Designing a nanobody against mannose-1-phosphate guanylyltransferase

The target is a mannose-1-phosphate guanylyltransferase from Bacteroidota, possibly just one domain of it.

Target sequence: MKPELKYIELKSGFGDTGPAWIGMAEFSKSGRTVYFNGKALKNSNAQGIAGNYYDIESGDEYWVSGIKKNGTDRHWAGGGKVMIDRNVVDLYLSLVDFNMLDKNRFDLVDILPTEKQKFAELENQKLN

Starting nanobody: QVQLVESGGGLVQPGGSLRLSCAASGSLSGMYETGWYRQAPGEQRESVASMYGNVYKEYADSVKGRFTISRDNAKNTVALQMNSLKPEDTAVYYCHAEKYRLDGDEDYWGQGTQVTVSS

The predicted pose of the binder on its target:
């Protein structure tokens, strides 16, 4: 499972104004779990109310998607800056149709790789 | 268009070390993947180590704990430190970079550098 650049937004409690990130995400072998920013987000299989993934520990719903070339990943009716991992800025700018980050729309952050091993038992409980 | 040039290959005894370096004509920090592959005579080319988005490092099981991939953004190079070398590590080592594209990924390969581990 190769890591992928994703847009990730917390939906529970926020609608379209919640915290949002752009960063590299890892995946489970099946592809159903996204590991990002210390969290394991499992695919809701279209059963979520506000998001397509949920945090397996908290139950909070998240929206997870690929990157749009025009930088409009957050819904236009929402607002707030998107936190982008400093380590992926050059990759992100290689994908979009602009060549610099607008400081009014983005904050630079540091996002550490997620330790996938800590979630292994929680993810596999459904299989048992 | 990106050109990749490897250096650092050679002959080394088992247990020894080598450091491979790959210089690039274009920015590596904008690549989805930068990494090292190897191919022994009569074998398929296999992934050795990869760095994704300057964030995640992945290694083949056969080299974990012995090989380390790193990137120097100021020099625009990617390196492979190879420790505790074994005869089965003998191969041509290739630098690789991959750029995202909507209609398929674009791959860049170096010419390769020979690593020979022999007593």
């Amino acid at each position: 499972m190769k890591p992928e650049l994703k847009y990730i937004e917390l939906k529970s409690g926020f609608g379209d104004t919640g915290p949002a990130w752009i960063g590299m995400a890892e995946f489970s072998k099946s592809g159903r779990t996204v590991y990002f920013n210390g969290k394991a987000l499992k695919n809701s299989n279209a059963q979520g109310i506000a998001g397509n993934y949920y945090d397996i520990e908290s139950g909070d719903e998240y929206w997870v998607s690929g990157i749009k070339k025009n930088g409009t990943d957050r819904h236009w009716a929402g607002g707030g800056k998107v936190m982008i991992d400093r380590n992926v800025v050059d990759l992100y700018l290689s994908l979009v149709d602009f060549n610099m980050l607008d400081k009014n729309r983005f904050d630079l952050v540091d996002i550490l790789p997620t330790e996938k091993q800590k979630f292994a038992e929680l993810e596999n409980q459904k299989l048992n | 268009q990106v050109q990749l040039v490897e250096s650092g290959g050679g002959l080394v005894q088992p247990g020894g070390s080598l450091r491979l370096s790959c210089a690039a004509s274009g920015s590596l920090s904008g690549m989805y993947e930068t990494g090292w592959y190897r191919q022994a005579p009569g074998e398929q080319r296999e992934s050795v180590a990869s760095m994704y988005g300057n964030v995640y490092k992945e290694y083949a099981d056969s080299v974990k704990g012995r090989f380390t991939i790193s990137r120097d953004n100021a020099k625009n190079t990617v390196a492979l430190q190879m420790n505790s070398l074994k005869p089965e590590d003998t191969a041509v080592y290739y630098c690789h970079a991959e750029k995202y594209r909507l209609d398929g990924d674009e791959d860049y390969w170096g010419q390769g550098t020979q690593v020979t581990v022999s007593s």

Numbering runs sequentially along each chain, not by an antibody scheme. The site takes in the target's N-terminus, strand residues Met24 and Glu26, a helical stretch from Asp90 to Leu95, and loops around Lys69, Asn87 and Pro113. All structures and outcomes are model predictions, and experiments might show otherwise.

Each round mutates the incumbent, the best design so far. Mutated positions always belong to the binder.

1. Problem: How does the starting design fare with L102F and D105N, both in CDR3? Solution: Predicted affinity is higher, and both mutations are kept. Leu102 touches only the target's Lys69, whereas Phe102 also reaches Ile67 and Leu95. The broader ring probably covers more of this nonpolar patch, although Asn105, which removes a charge and makes no steady contact, may contribute.

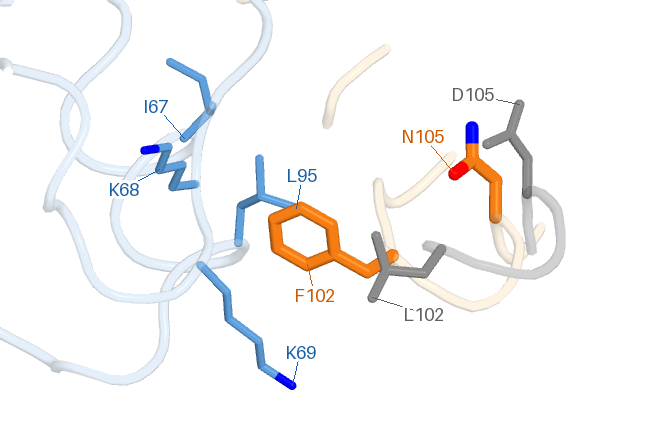
L102F and D105N are shown with target Ile67, Lys68, Lys69 and Leu95, with old side chains gray, new ones orange and target residues blue. Dashes in these pictures mark polar contacts in a single prediction; the text counts only contacts that most of the models share.

2. Problem: What do G53A and Y56I do in CDR2? Solution: The variant ranks about level, so the incumbent stays. Ala53 rests against the target's Met24, which Gly53 only grazes. Ile56 keeps the tyrosine's contacts with target Pro3, Met24 and Glu26 but loses Pro113. Position 56 may not need an aromatic ring.

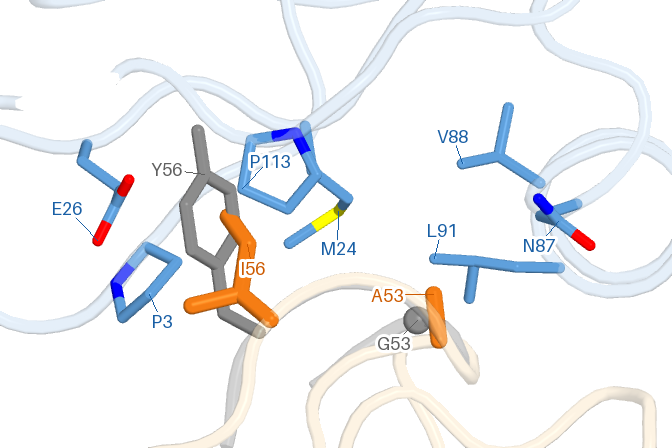
Y56I and G53A appear with target Pro3, Met24, Glu26 and Pro113.

3. Problem: CDR1 receives S29E and Y32P. What follows? Solution: The variant is predicted to bind far worse and is dropped. In the incumbent, Ser29 hydrogen-bonds to the target's Asp90, while Tyr32 bonds to the Pro3 backbone and lies against Met24. The variant has no reliable placement, so charge repulsion from Glu29 and loop distortion by Pro32 remain conjectures.

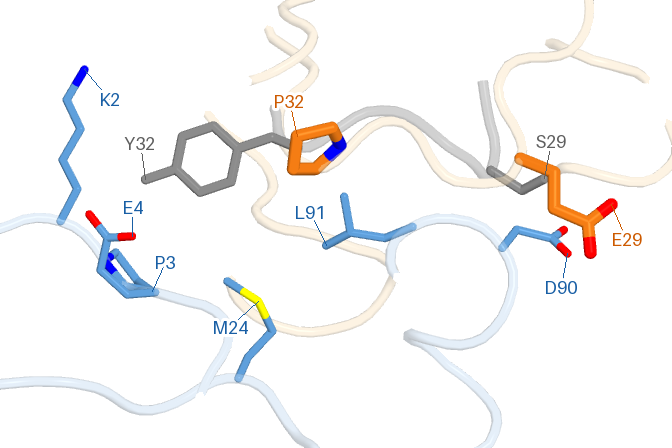
Y32P and S29E are overlaid on the incumbent's pose near target Pro3, Met24 and Asp90.

4. Problem: How does Y32L in CDR1 combine with E58Q in CDR2? Solution: The pair ranks far lower and is discarded. Leu32 meets the target's Leu91 but gives up Met24 and the hydrogen bond to Pro3, and binder Tyr100 loses its bond to Glu4. Gln58 touches Pro3 and removes a like charge near target Glu26. That relief should help, which casts suspicion on Leu32.

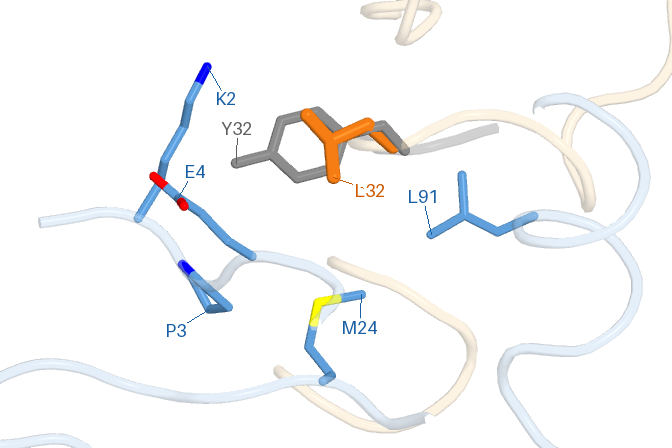
Y32L is drawn with target Pro3, Met24 and Leu91.

5. Problem: What comes of Y32W in CDR1 with G53R in CDR2? Solution: A much weaker binder is expected, and the incumbent stands. No dependable complex emerges to explain why. Both residues grow, and since Tyr32 and Gly53 each lie by the target's Met24, crowding is plausible.

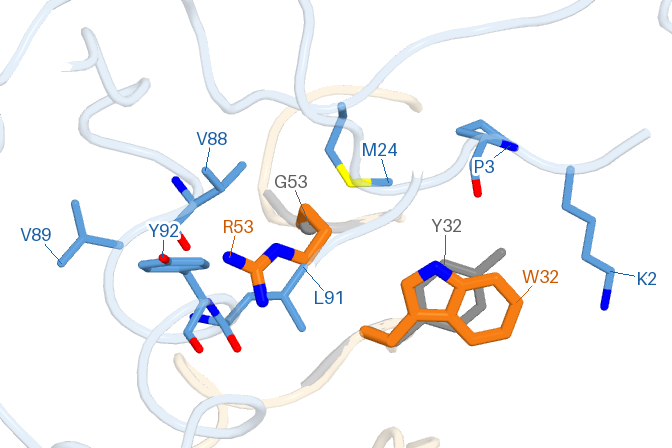
Y32W and G53R are laid onto the incumbent's pose beside target Pro3, Met24, Val88 and Leu91.

6. Problem: Where do Y56M in CDR2 and Y100R in CDR3 leave the design? Solution: Predicted affinity is essentially unchanged, and neither is kept. Met56 reproduces the tyrosine's packing against target Pro3, Met24, Glu26 and Pro113. Arg100 forms a salt bridge with target Glu4, replacing hydrogen bonds to Glu4 and the Leu5 backbone and packing against Leu91 and Leu95. These gains and losses may cancel.

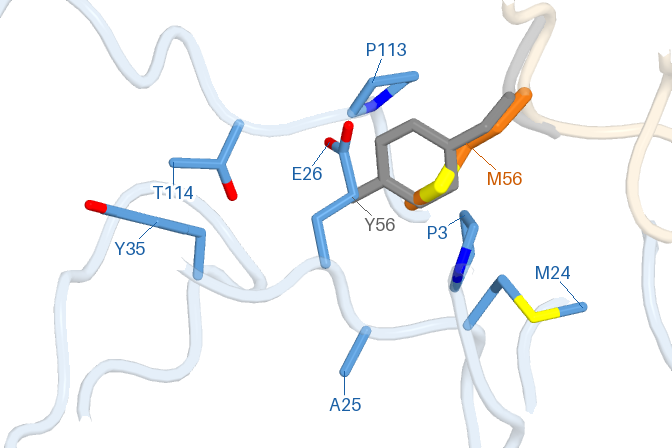
Y56M is shown among target Pro3, Met24, Glu26 and Pro113.

7. Problem: What is the effect of S29N in CDR1 and Y52Q in CDR2? Solution: The variant is far inferior by the score and is set aside. Its position on the target is uncertain. Gln52 may be a poor substitute for a ring lying against target Lys2 and Pro3, or Asn29 may disturb the serine's hydrogen bond to Asp90.

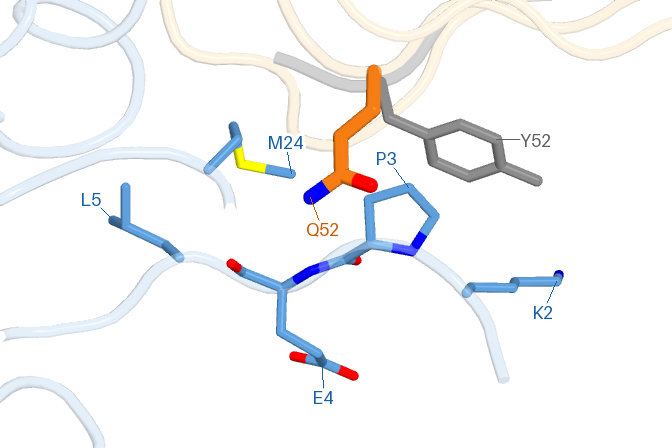
Y52Q is superimposed on the incumbent's pose by target Lys2 and Pro3.

8. Problem: How do V55F in CDR2 and F102M in CDR3 perform? Solution: Predicted affinity is much lower, so both are dropped. Phe55 keeps the target's Pro113 but exchanges Met24 for Asn87. Met102 retains only Lys69, losing Ile67 and Leu95, and binder Tyr100 loses its hydrogen bonds to Glu4 and Leu5. A flexible chain seems to cover this patch less well than a ring, though Phe55 may share responsibility.

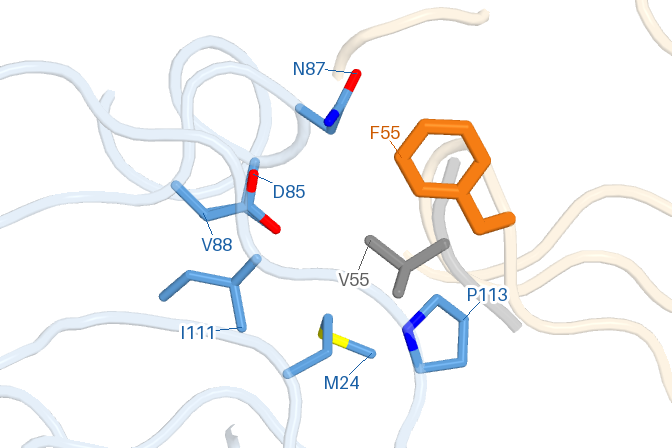
V55F appears with target Met24, Asn87 and Pro113.

9. Problem: CDR3 takes Y100L and F102W. How does it rank? Solution: It ranks higher and becomes the incumbent. Trp102 keeps the phenylalanine's contacts, adds the target's Lys68 and hydrogen-bonds to the Leu95 backbone. Leu100 gives up the tyrosine's hydrogen bonds and Leu91 contact but still touches Leu95. Binder Tyr56 also gains a bond to the Met24 backbone. The indole's larger surface and NH donor could explain the gain, but neither mutation is tested alone.

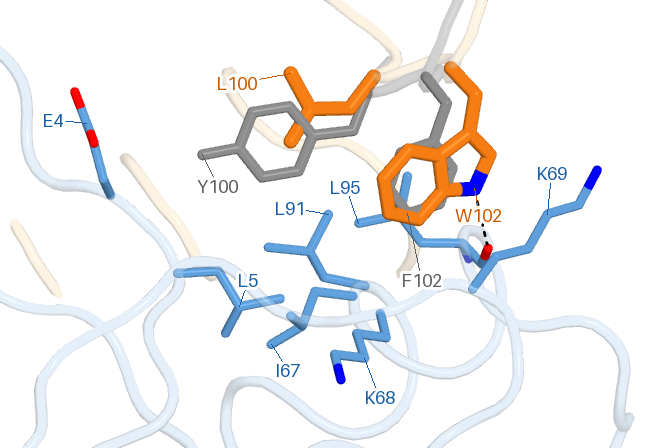
F102W and Y100L are drawn with target Ile67, Lys68, Lys69 and Leu95.

10. Problem: What happens with S29Y in CDR1 and V55Y in CDR2? Solution: The variant is predicted to bind worse and is not kept. Tyr29 still touches the target's Asp90 but loses the hydrogen bond. Tyr55 keeps the valine's contacts with Asn87 and Pro113 and adds bonds to Asp85 and the Ile111 backbone. These apparently cannot offset the change at 29, or the bulk at 55 has its own cost.

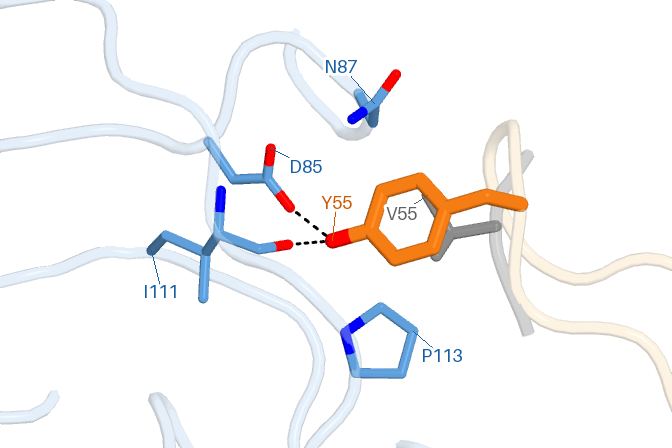
V55Y is shown with target Asp85, Asn87, Ile111 and Pro113.

11. Problem: How does the design respond to M31H in CDR1 and Y52E in CDR2? Solution: It ranks far lower, leaving the incumbent in place. The model finds no convincing way to seat it. Met31 only brushes the target's Leu91, while Tyr52 lies against Lys2 and Pro3. Together with round 7, this hints that the ring at 52 matters.

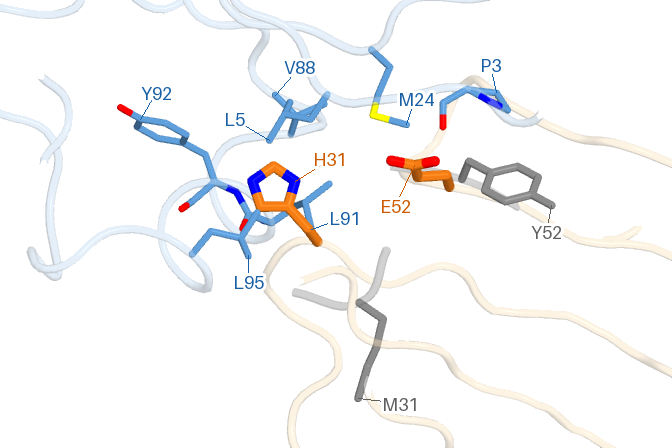
Y52E and M31H are placed on the incumbent's pose near target Pro3, Met24 and Leu91.

12. Problem: What results from Y32F in CDR1 and G53N in CDR2? Solution: The pair is expected to make a far weaker binder and is discarded. Phe32 keeps the target's Met24 and Leu91 and adds Lys2, but has no hydroxyl to bond to Pro3. Asn53 presses against Met24 and Val88 and bonds to the Asn87 backbone. The missing hydroxyl or crowding at 53 could outweigh these additions.

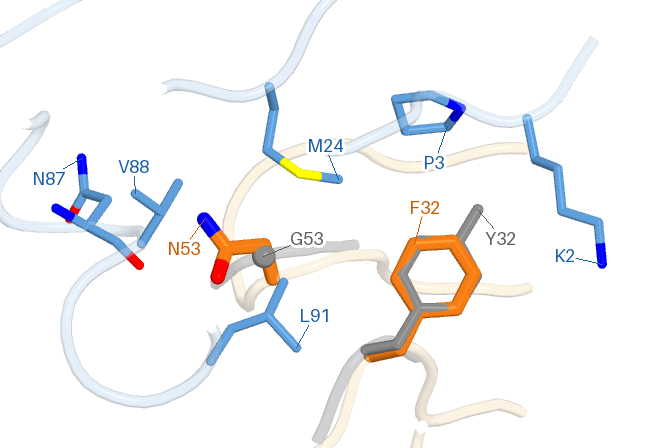
Y32F and G53N appear with target Pro3, Met24, Asn87 and Val88.

13. Problem: How do G30I in CDR1 and N54G in CDR2 fare? Solution: The variant is superior by the score, and both mutations carry forward. Ile30 sits against the target's Asp90 and Ser94, a helix surface that glycine only skims. Gly54 sheds a faint contact with Asn87, and binder Tyr32 leaves Leu91. Added packing is a plausible cause, though glycine might also ease the CDR2 turn.

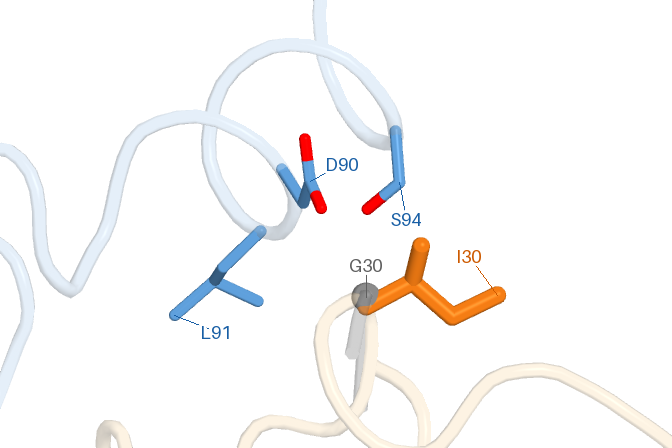
G30I is drawn beside target Asp90, Leu91 and Ser94.

14. Problem: What do L100Y and W102V do in CDR3? Solution: Predicted affinity is far lower, so the incumbent holds. Tyr100 regains the target's Glu4 and Leu91, but Val102 makes no lasting contact, losing Ile67, Lys68, Lys69 and the bond to Leu95. Since earlier incumbents carry Tyr100, the small valine is the likelier cause.

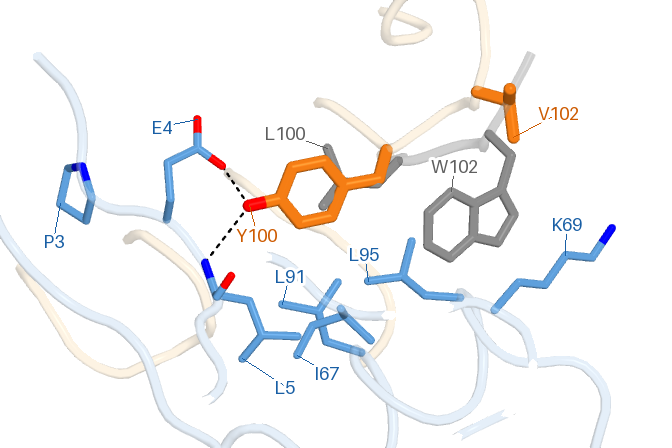
L100Y and W102V are shown with target Glu4, Ile67, Lys69 and Leu95.

15. Problem: What is the outcome of S29D and Y32H in CDR1? Solution: The variant ranks lower and is dropped. Asp29 puts a negative charge beside the target's Asp90 and loses the hydrogen bonds to Asp90 and the Leu91 backbone. His32 preserves the Pro3 bond and Met24 contact and adds Lys2. Keeping that bond may explain why the decline is milder than in other rounds altering position 32.

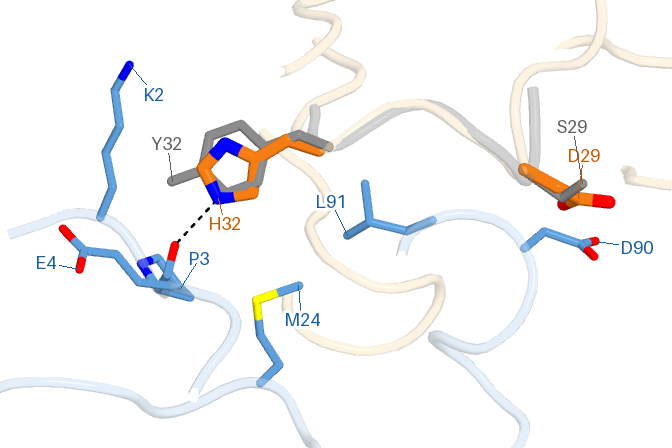
Y32H and S29D appear with target Lys2, Pro3, Met24 and Asp90.

The best design comes from round 13 and carries G30I, N54G, Y100L, L102W and D105N. It ranks far higher than the start, and its interface is predicted with confidence.

Final nanobody: QVQLVESGGGLVQPGGSLRLSCAASGSLSIMYETGWYRQAPGEQRESVASMYGGVYKEYADSVKGRFTISRDNAKNTVALQMNSLKPEDTAVYYCHAEKLRWDGNEDYWGQGTQVTVSS

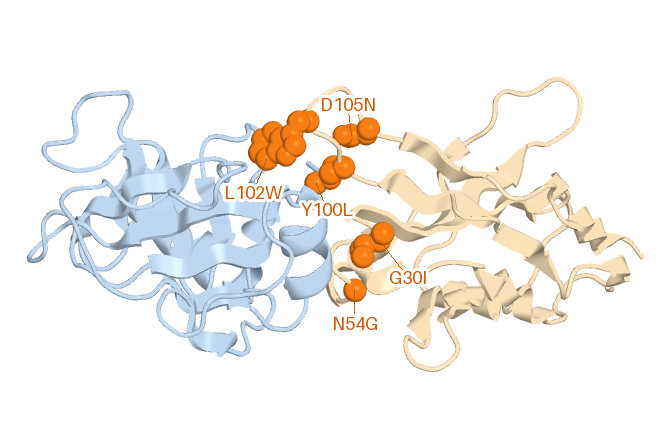
The final complex has the target in pale blue, the binder in pale orange and side chains that differ from the start as orange spheres.

Because mutations come in pairs, individual preferences are inferences. The predictions favor a large aromatic at binder position 102, ideally tryptophan, spanning target Ile67 to Lys69 and bonding to the Leu95 backbone, with Leu100 alongside. In CDR1 they favor Ser29 bonded to Asp90, Ile30 against the helix, and Tyr32 bonded to the Pro3 backbone. In CDR2 they favor Tyr52 against Lys2 and Pro3, glycine at 54, and a compact Val55 by Pro113. Position 56 seems to accept several sizeable hydrophobic side chains over Met24 and Glu26.

The predictions disfavor acidic or larger residues at 29, replacements for Tyr32, glutamine or glutamate at 52, side chains beyond alanine at 53, aromatics at 55, and small or flexible residues at 102.